# An antibody Fv against an FHA domain-containing protein

The target was an FHA domain-containing protein from a Verrucomicrobiales bacterium.

Target sequence: MFFLCIYKGKERMIEVERRQIIIGRPSSSLGHPDLNLQPDKNVSRRHARIFLKDGCYWIEDLGSRLGVLVNGLRVKDPRRVTFGDRILIGRTEVRMVSTELQK

Starting Fv, numbered sequentially along each chain: VH: EVQLLESGGGLVRPGGSLRLSCAASEFTFRRYVMVWVRQAPGKGLEWVSAISGSGRITYYADSVKSRFTISRDNSKNTLYLQMNSLRAEDTAVYYCARSGKNNQYEIALWGRGTLVTVSS VL: QSVLTQPPSVSAAPGQKVAVSCSGSSSLIDDGFVSWYQQLPGTAPKLLIYDDNKRPSGIPDRFSGSKSGTSATLGITGLQTGDEADYYCGTWDWDSDSYVFGGGTRLTVL

Folding the sequences together gives this model.
């Protein structure tokens, strides 16, 4: 899976090959997340999780300091997320990118 | 035992081209970022390029951009470096390297290196 | 571009301890994760320390890493003549999307 990450105007494409994707900043106690948003200090170490369930992608807030927004709406419980949704984590915008867009 | 074995080094004239190969074994090649690092004789380490597991995302040092192309063939467990428009300052031992298991931004495993000499 | 600075050389007697420093910008050191590499004469580098202070399997605990502010330190205790090598720090540079090595430190065991 590919993620478009936008932080302070800089766009970065990141490849992650996991069924469940932990999003955050690394730490000595919690290790490295699958999607590393390290440039953004407002991102919690275990901030969010994207996972596949019943053929759909879902996002879950893992007890982050700043929360997770999807299209401007706060995520309180796990909710569906799809390609093109604007996910805000810290000050970083994250979007899932279809492999078709990579071709 | 996990191994990285480089080949394709040799003597080439300035302006010439050379293709390096790196054969990988004993790990799931497609799951790792692969890296080229070089070391000029008597000098320190210089990172050259990196490529994502699928091969779709590439990074280059400014010193080699537009002249070098990193690629991989996951069906052959092989990493490549195509070097064009070679210059004397490209003379170095070229190391194939692999990222860490849990951190794609670290360099964890190194090959033995292959020598590239660019000289008249 | 961003630079990691190491002393060109350090030395100590067998059995003693030594520290190798690596300094850089806050974005490289403080916000980054520092690795250390050992290069024995005539050989390829090998990973010695990762994530600032962790040892890969097979690296003895007399090798240690630490980080404070914009400085990282490789510590070596119980020095042996086989520790004579070049030592490099390295980290990912998030500003340039590239990997940066320090200039290297030659350890001499006298």

Every structure and outcome here came from modelling, and none was checked by experiment.

## The heavy-chain loops and the Phe2 and Glu15 surface

We begin with a mutant that combined heavy-chain R56K and K101D. Arg56 had rested against target Phe2 and Gln102, while Lys101 only grazed target Arg18. The pair was predicted to be helpful and became the incumbent, the design to beat. Lys56 kept just the Phe2 contact, and Asp101 still grazed Arg18. An acid may suit that arginine better than a lysine does, but the contacts did not settle the cause.

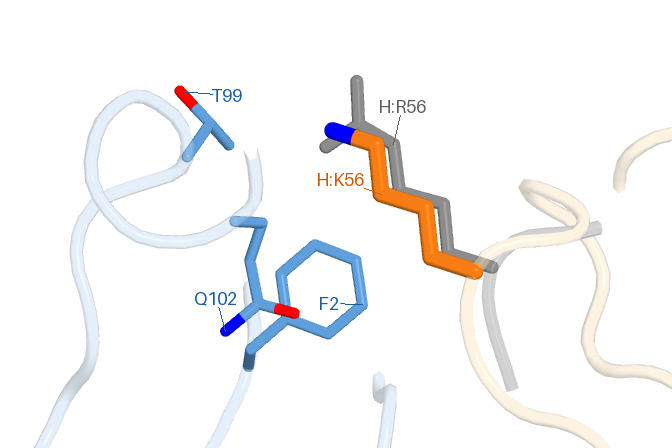
Heavy-chain R56K near target Phe2, Thr99 and Gln102, with the old side chain gray, the new one orange and target residues blue. Dashes in these pictures mark polar contacts in a single prediction; only those that persist from model to model count as bonds in the text.

Next came heavy-chain S52K with light-chain G32L and D95E. Ser52 had hydrogen-bonded to target Glu15, Gly32 had skimmed target Gln38, and Asp95 had bonded through its backbone to target Lys10. This mutant was far inferior by the score. The light-chain positions kept their contacts, but Lys52 merely brushed target Ile14 and Glu15. A long lysine probably could not replace a short, well-placed hydroxyl, despite its complementary charge.

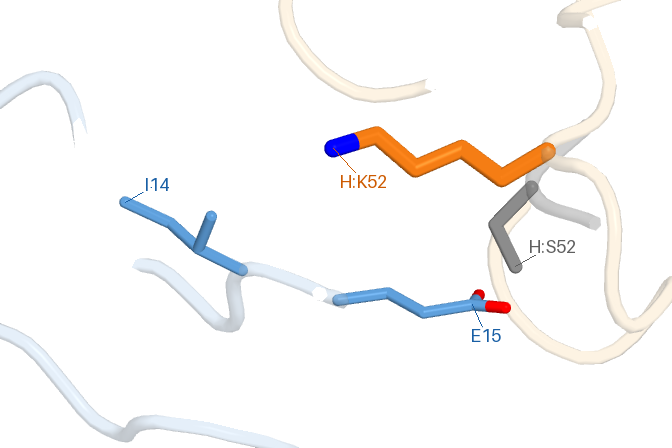
Heavy-chain S52K beside target Ile14 and Glu15.

Heavy-chain I57V and Y105G were then joined by light-chain D31S. Ile57 had lain across target Phe2, Met13, Ile14 and Glu15, and Tyr105 against target Asn36. Asp31 had made a backbone hydrogen bond to target Gln38 and a salt bridge to target Lys41. The combination was computed to be strongly unfavorable, and no reliable binding arrangement emerged. Trimming three contact residues at once may have removed too much support.

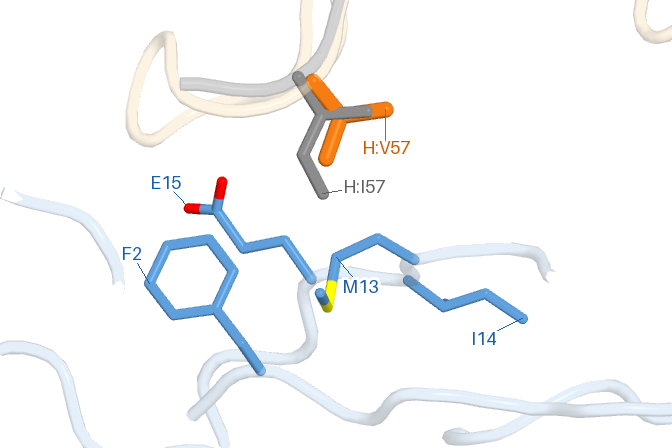
Heavy-chain I57V overlaid on the incumbent's pose, with target Phe2, Met13, Ile14 and Glu15.

## Glu15 and the loop from Pro26 to His32

Another mutant paired heavy-chain G53Q with light-chain F33L. Gly53 had hardly reached target Glu15, and Phe33 had sat against target Pro26, Ser27 and His32. It proved superior by the score, and both substitutions were carried forward. Gln53 lay along target Glu15 and Glu17, while Leu33 added target Gly31 to the old contacts. Light-chain Asp52 gained a hydrogen bond to target Ser28, although light-chain Asp51 let go of His32. Glutamine plausibly filled empty space, and leucine may have followed the loop better than a flat ring.

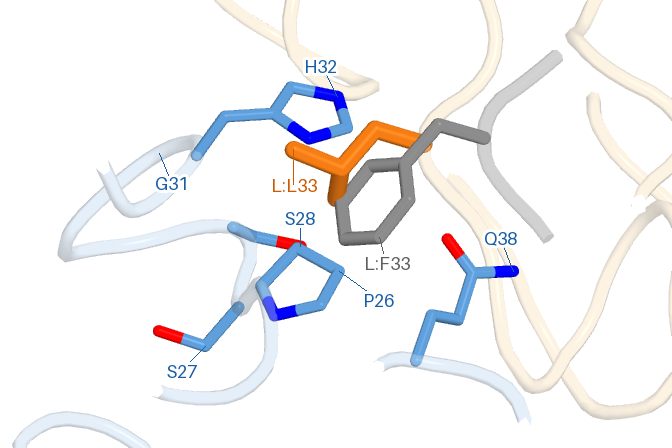
Light-chain F33L among target Pro26, Ser27, Ser28, Gly31, His32 and Gln38.

Heavy-chain Q53G was then tried with light-chain D52N, altering the residue that covered target Glu15 and Glu17 and the one bonded to target Ser28. The predicted effect was very harmful. Gly53 barely reached Glu15, and Asn52 found no lasting partner. Both sites had lost contact, so either could have been responsible.

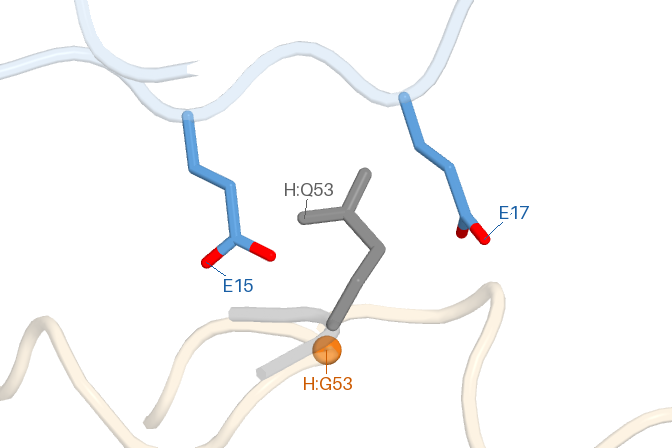
Heavy-chain Q53G beside target Glu15 and Glu17.

Heavy-chain N103F and light-chain D52I replaced two hydrogen-bonding residues, whose partners had been target His32 and Ser28, respectively. Together they were predicted to be harmless, with no real gain, and the incumbent stayed. Phe103 made no stable contact and Ile52 only skimmed Ser28, while heavy-chain Asp101 traded a backbone bond to target Arg18 for a salt bridge. The Ser28 bond thus looked dispensable, which pointed toward Q53G as the previous mutant's larger problem.

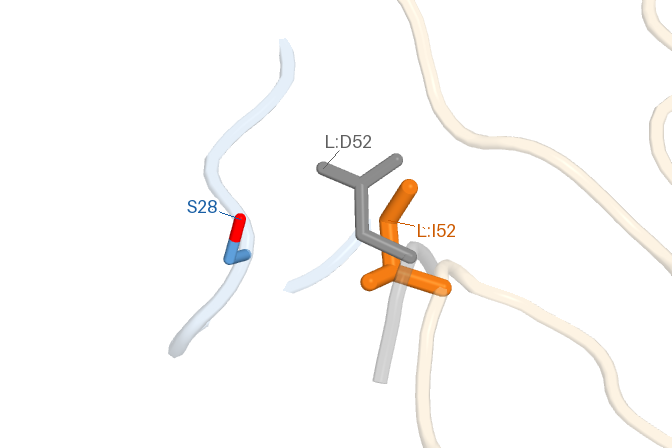
Light-chain D52I next to target Ser28.

In the heavy chain, S52L and Q104R changed two partners of target Glu15. Ser52 had hydrogen-bonded to it, and Gln104 to its backbone. The computed result was highly unfavorable. Leu52 touched Glu15 without bonding, Arg104 lay against target His32, and heavy-chain Ile57 lost target Ile14 and Glu15. Leucine offers a carboxylate no hydrogen bond, and its bulk may have displaced its neighbor.

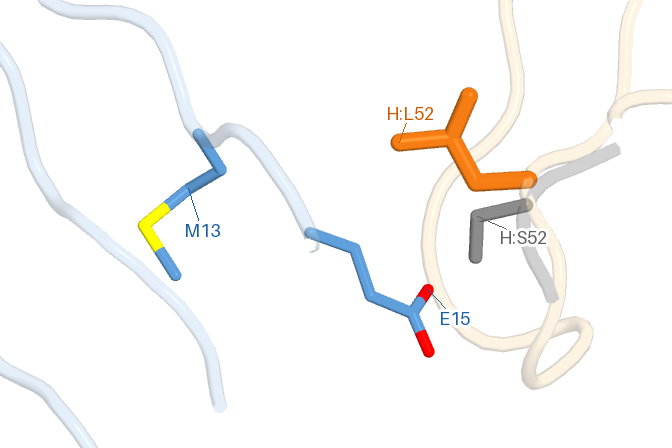
Heavy-chain S52L with target Met13 and Glu15.

The following mutant carried heavy-chain K56N and light-chain K54S. Lys56 had leaned on target Phe2, and Lys54 had bonded to the backbone of target Ser28. By the score it was markedly inferior. Asn56 still met Phe2, but Ser54 had no persistent contact, and light-chain Leu33 slipped from target Ser27 and Gly31. Serine was probably too short to hold the loop, though K56N may also have contributed.

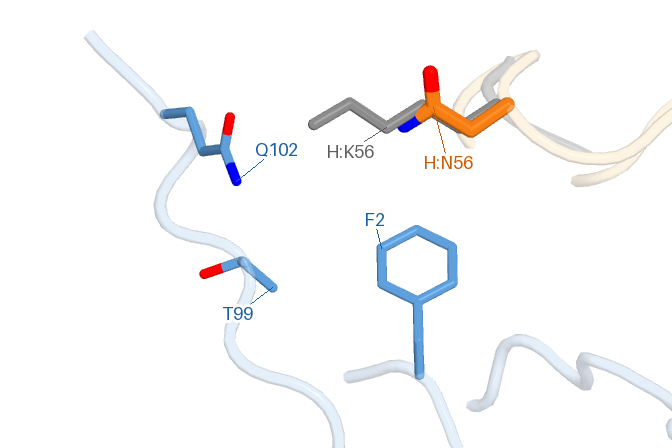
Heavy-chain K56N near target Phe2, Thr99 and Gln102.

Heavy-chain K56R and light-chain L33F restored two starting residues. Lys56 had touched target Phe2, and Leu33 target Pro26, Ser27, Gly31 and His32. This reversal was predicted to be harmful. Arg56 kept Phe2, but Phe33 missed Gly31, and light-chain Asp52 lost its bond to target Ser28. That mirrored the earlier change and was consistent with leucine fitting the loop better, without isolating it.

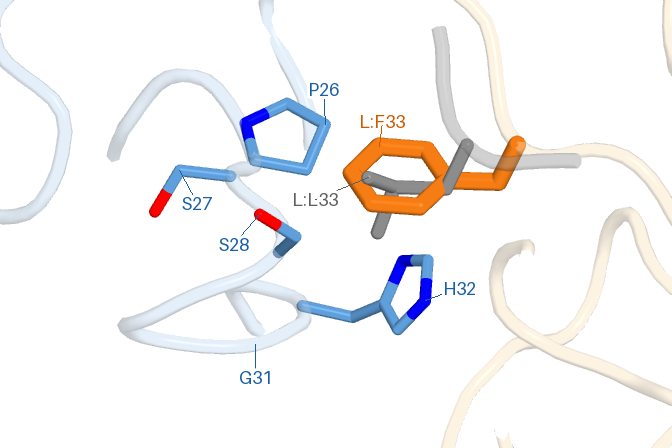
Light-chain L33F against target Pro26, Ser27, Ser28, Gly31 and His32.

## The patch around Arg12, Asn36 and Gln38

Heavy-chain N102W was combined with light-chain L33Q and W94Y. Asn102 had brushed target Arg18 and His32, and Leu33 had covered the Pro26 loop. Trp94 had spanned target Arg12, Ile14, Asn36, Gln38 and Pro39, hydrogen-bonding to Arg12 and Gln38. The trio was computed to be very unfavorable. Trp102 rested on His32, and Gln33 retained only Pro26. Tyr94 bonded to target Lys10 and Asn36 but gave up Arg12 and Ile14, and light-chain Asp97 lost its salt bridge to Arg12. New polar contacts apparently could not repay the lost packing.

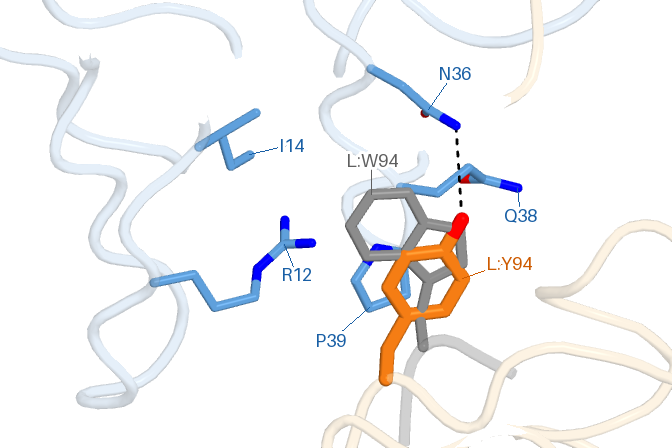
Light-chain W94Y with target Arg12, Ile14, Asn36, Gln38 and Pro39.

Light-chain W94M and D97Q addressed the same patch, replacing the broad tryptophan and the aspartate that had formed salt bridges with target Lys10 and Arg12. The mutant was inferior by the score. Met94 kept the backbone bond to Arg12 but packed only against target Asn36 and Gln38, and Gln97 scarcely touched Arg12. Less coverage and the missing negative charge were both plausible causes.

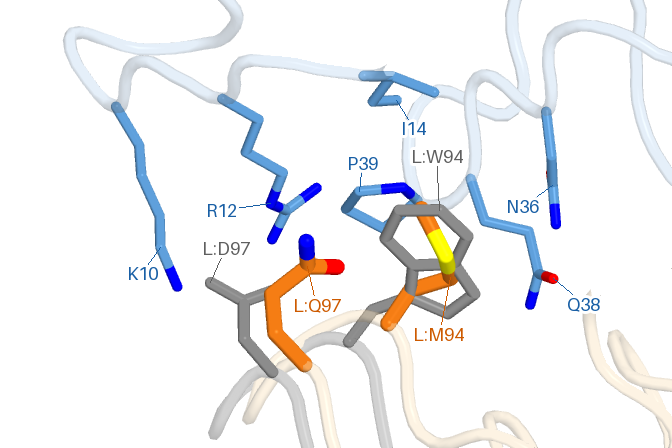
Light-chain W94M and D97Q facing target Lys10, Arg12, Ile14, Asn36, Gln38 and Pro39.

## The heavy-chain turn beside Glu15

Heavy-chain S52G and G55A changed the serine bonded to target Glu15 and a glycine that just grazed it. They were predicted to be severely harmful. Gly52 hardly met Glu15, and Ala55 made no steady contact. Lysine, leucine and glycine at position 52 had now all lost the hydrogen bond, suggesting that the hydroxyl mattered, although none was tested alone. Alanine may also have strained a turn suited to glycine.

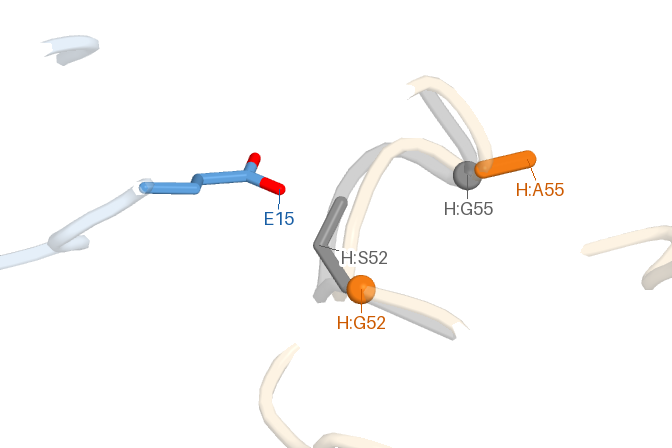
Heavy-chain S52G and G55A beside target Glu15.

## Around His32, Glu17 and Arg18

Heavy-chain E106R came with light-chain D31P and G32D. Glu106 had no regular target partner, Asp31 had engaged target Gln38 and Lys41, and Gly32 had only skimmed Gln38. The set was computed to be favorable and formed the new incumbent. Arg106 made no lasting contact, and Pro31 kept the backbone bond to Gln38 without the salt bridge. Asp32 hydrogen-bonded to target His32 and Asn36, while heavy-chain Asn102 engaged target Glu17 and Arg18. The aspartate's new bonds offered the most direct explanation, though proline may also have stiffened the loop.

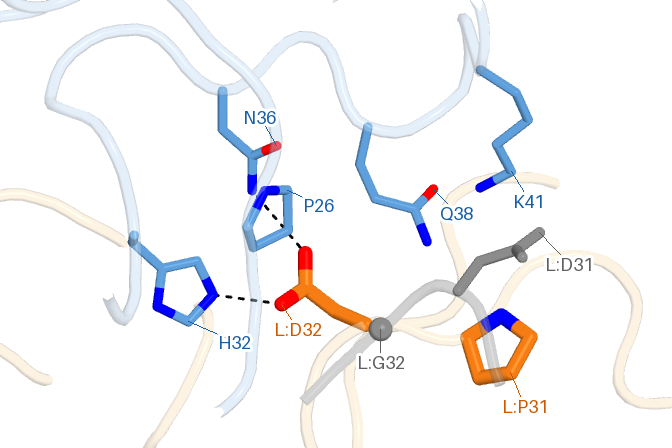
Light-chain G32D and D31P with target Pro26, His32, Asn36, Gln38 and Lys41.

Two histidines were introduced by heavy-chain Q53H and light-chain N53H. Gln53 had covered target Glu15 and Glu17, while Asn53 had barely met target Ser28. The score was essentially level, so the incumbent remained. Heavy-chain His53 covered the same glutamates. Light-chain His53 bonded to the Ser28 backbone as light-chain Lys54 lost that bond, so gains and losses may have cancelled.

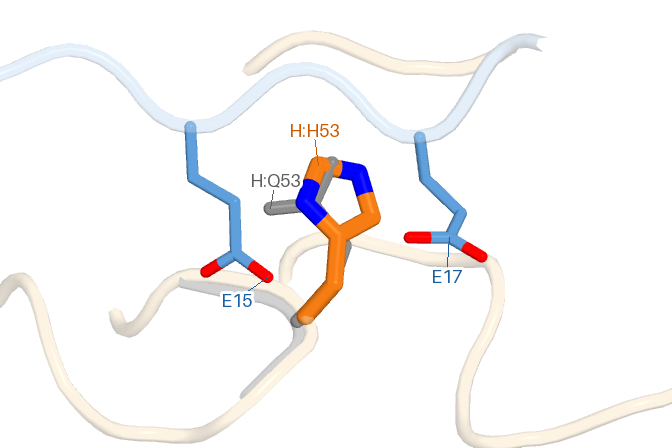
Heavy-chain Q53H against target Glu15 and Glu17.

Heavy-chain N102V was paired with light-chain N53D. Asn102 had bonded to the backbone of target Glu17 and packed against target Arg18, and Asn53 had grazed target Ser28. The computed outcome was unfavorable. Val102 only brushed Arg18, Asp53 still grazed Ser28, and heavy-chain Tyr105 left target Asn36. Valine's side chain cannot hydrogen-bond, making it the likelier culprit.

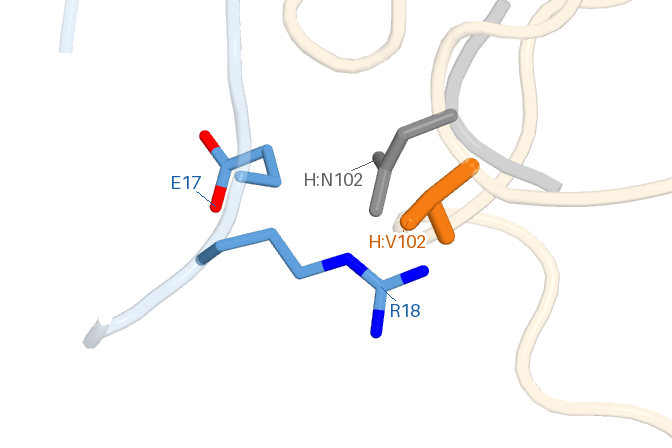
Heavy-chain N102V near target Glu17 and Arg18.

## The whole interface

The best design carried heavy-chain G53Q, R56K, K101D and E106R with light-chain D31P, G32D and F33L. It was far superior to the start by the score, and its interface was predicted with confidence.

Final sequence: VH: EVQLLESGGGLVRPGGSLRLSCAASEFTFRRYVMVWVRQAPGKGLEWVSAISQSGKITYYADSVKSRFTISRDNSKNTLYLQMNSLRAEDTAVYYCARSGDNNQYRIALWGRGTLVTVSS VL: QSVLTQPPSVSAAPGQKVAVSCSGSSSLIDPDLVSWYQQLPGTAPKLLIYDDNKRPSGIPDRFSGSKSGTSATLGITGLQTGDEADYYCGTWDWDSDSYVFGGGTRLTVL

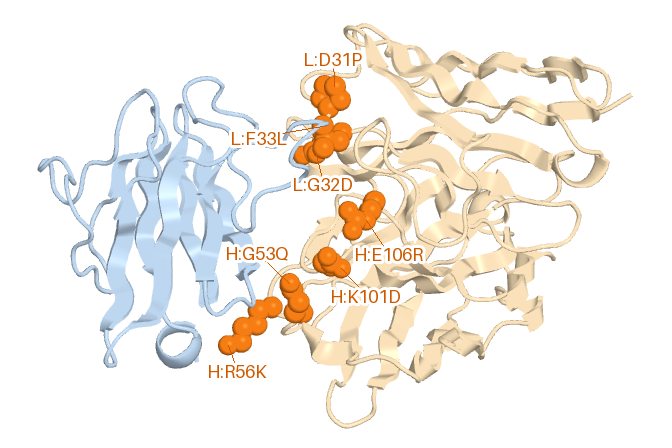
The final complex, with the target pale blue, the binder pale orange and side chains that differ from the start as orange spheres.

So what did this target want? With substitutions always tested in groups, the preferences were inferences. Around target Glu15, the predictions favored small hydroxyl side chains at heavy-chain 52 and 54, and glutamine or histidine at 53. Heavy-chain Ile57 supplied hydrophobic packing near target Phe2 and Met13, with Lys56 alongside. Heavy-chain Asn102 provided an amide by target Glu17 and Arg18, and Tyr105 a ring against target His32 and Asn36.

In the light chain, they favored leucine at 33 against the target's Pro26 loop, a long hydrogen-bond donor at 54 for target Ser28, and a broad tryptophan at 94 from target Arg12 to Pro39. Aspartates served the polar and basic sites: light-chain 32 met target His32 and Asn36, 30 met Gln38 and Lys41, and 97 met Lys10 and Arg12.

The predictions argued against replacing heavy-chain Ser52, returning heavy-chain 53 to glycine, or putting valine at heavy-chain 102. They also disfavored shrinking light-chain Lys54 or Trp94, neutralizing light-chain Asp97, and trimming several contact residues at once.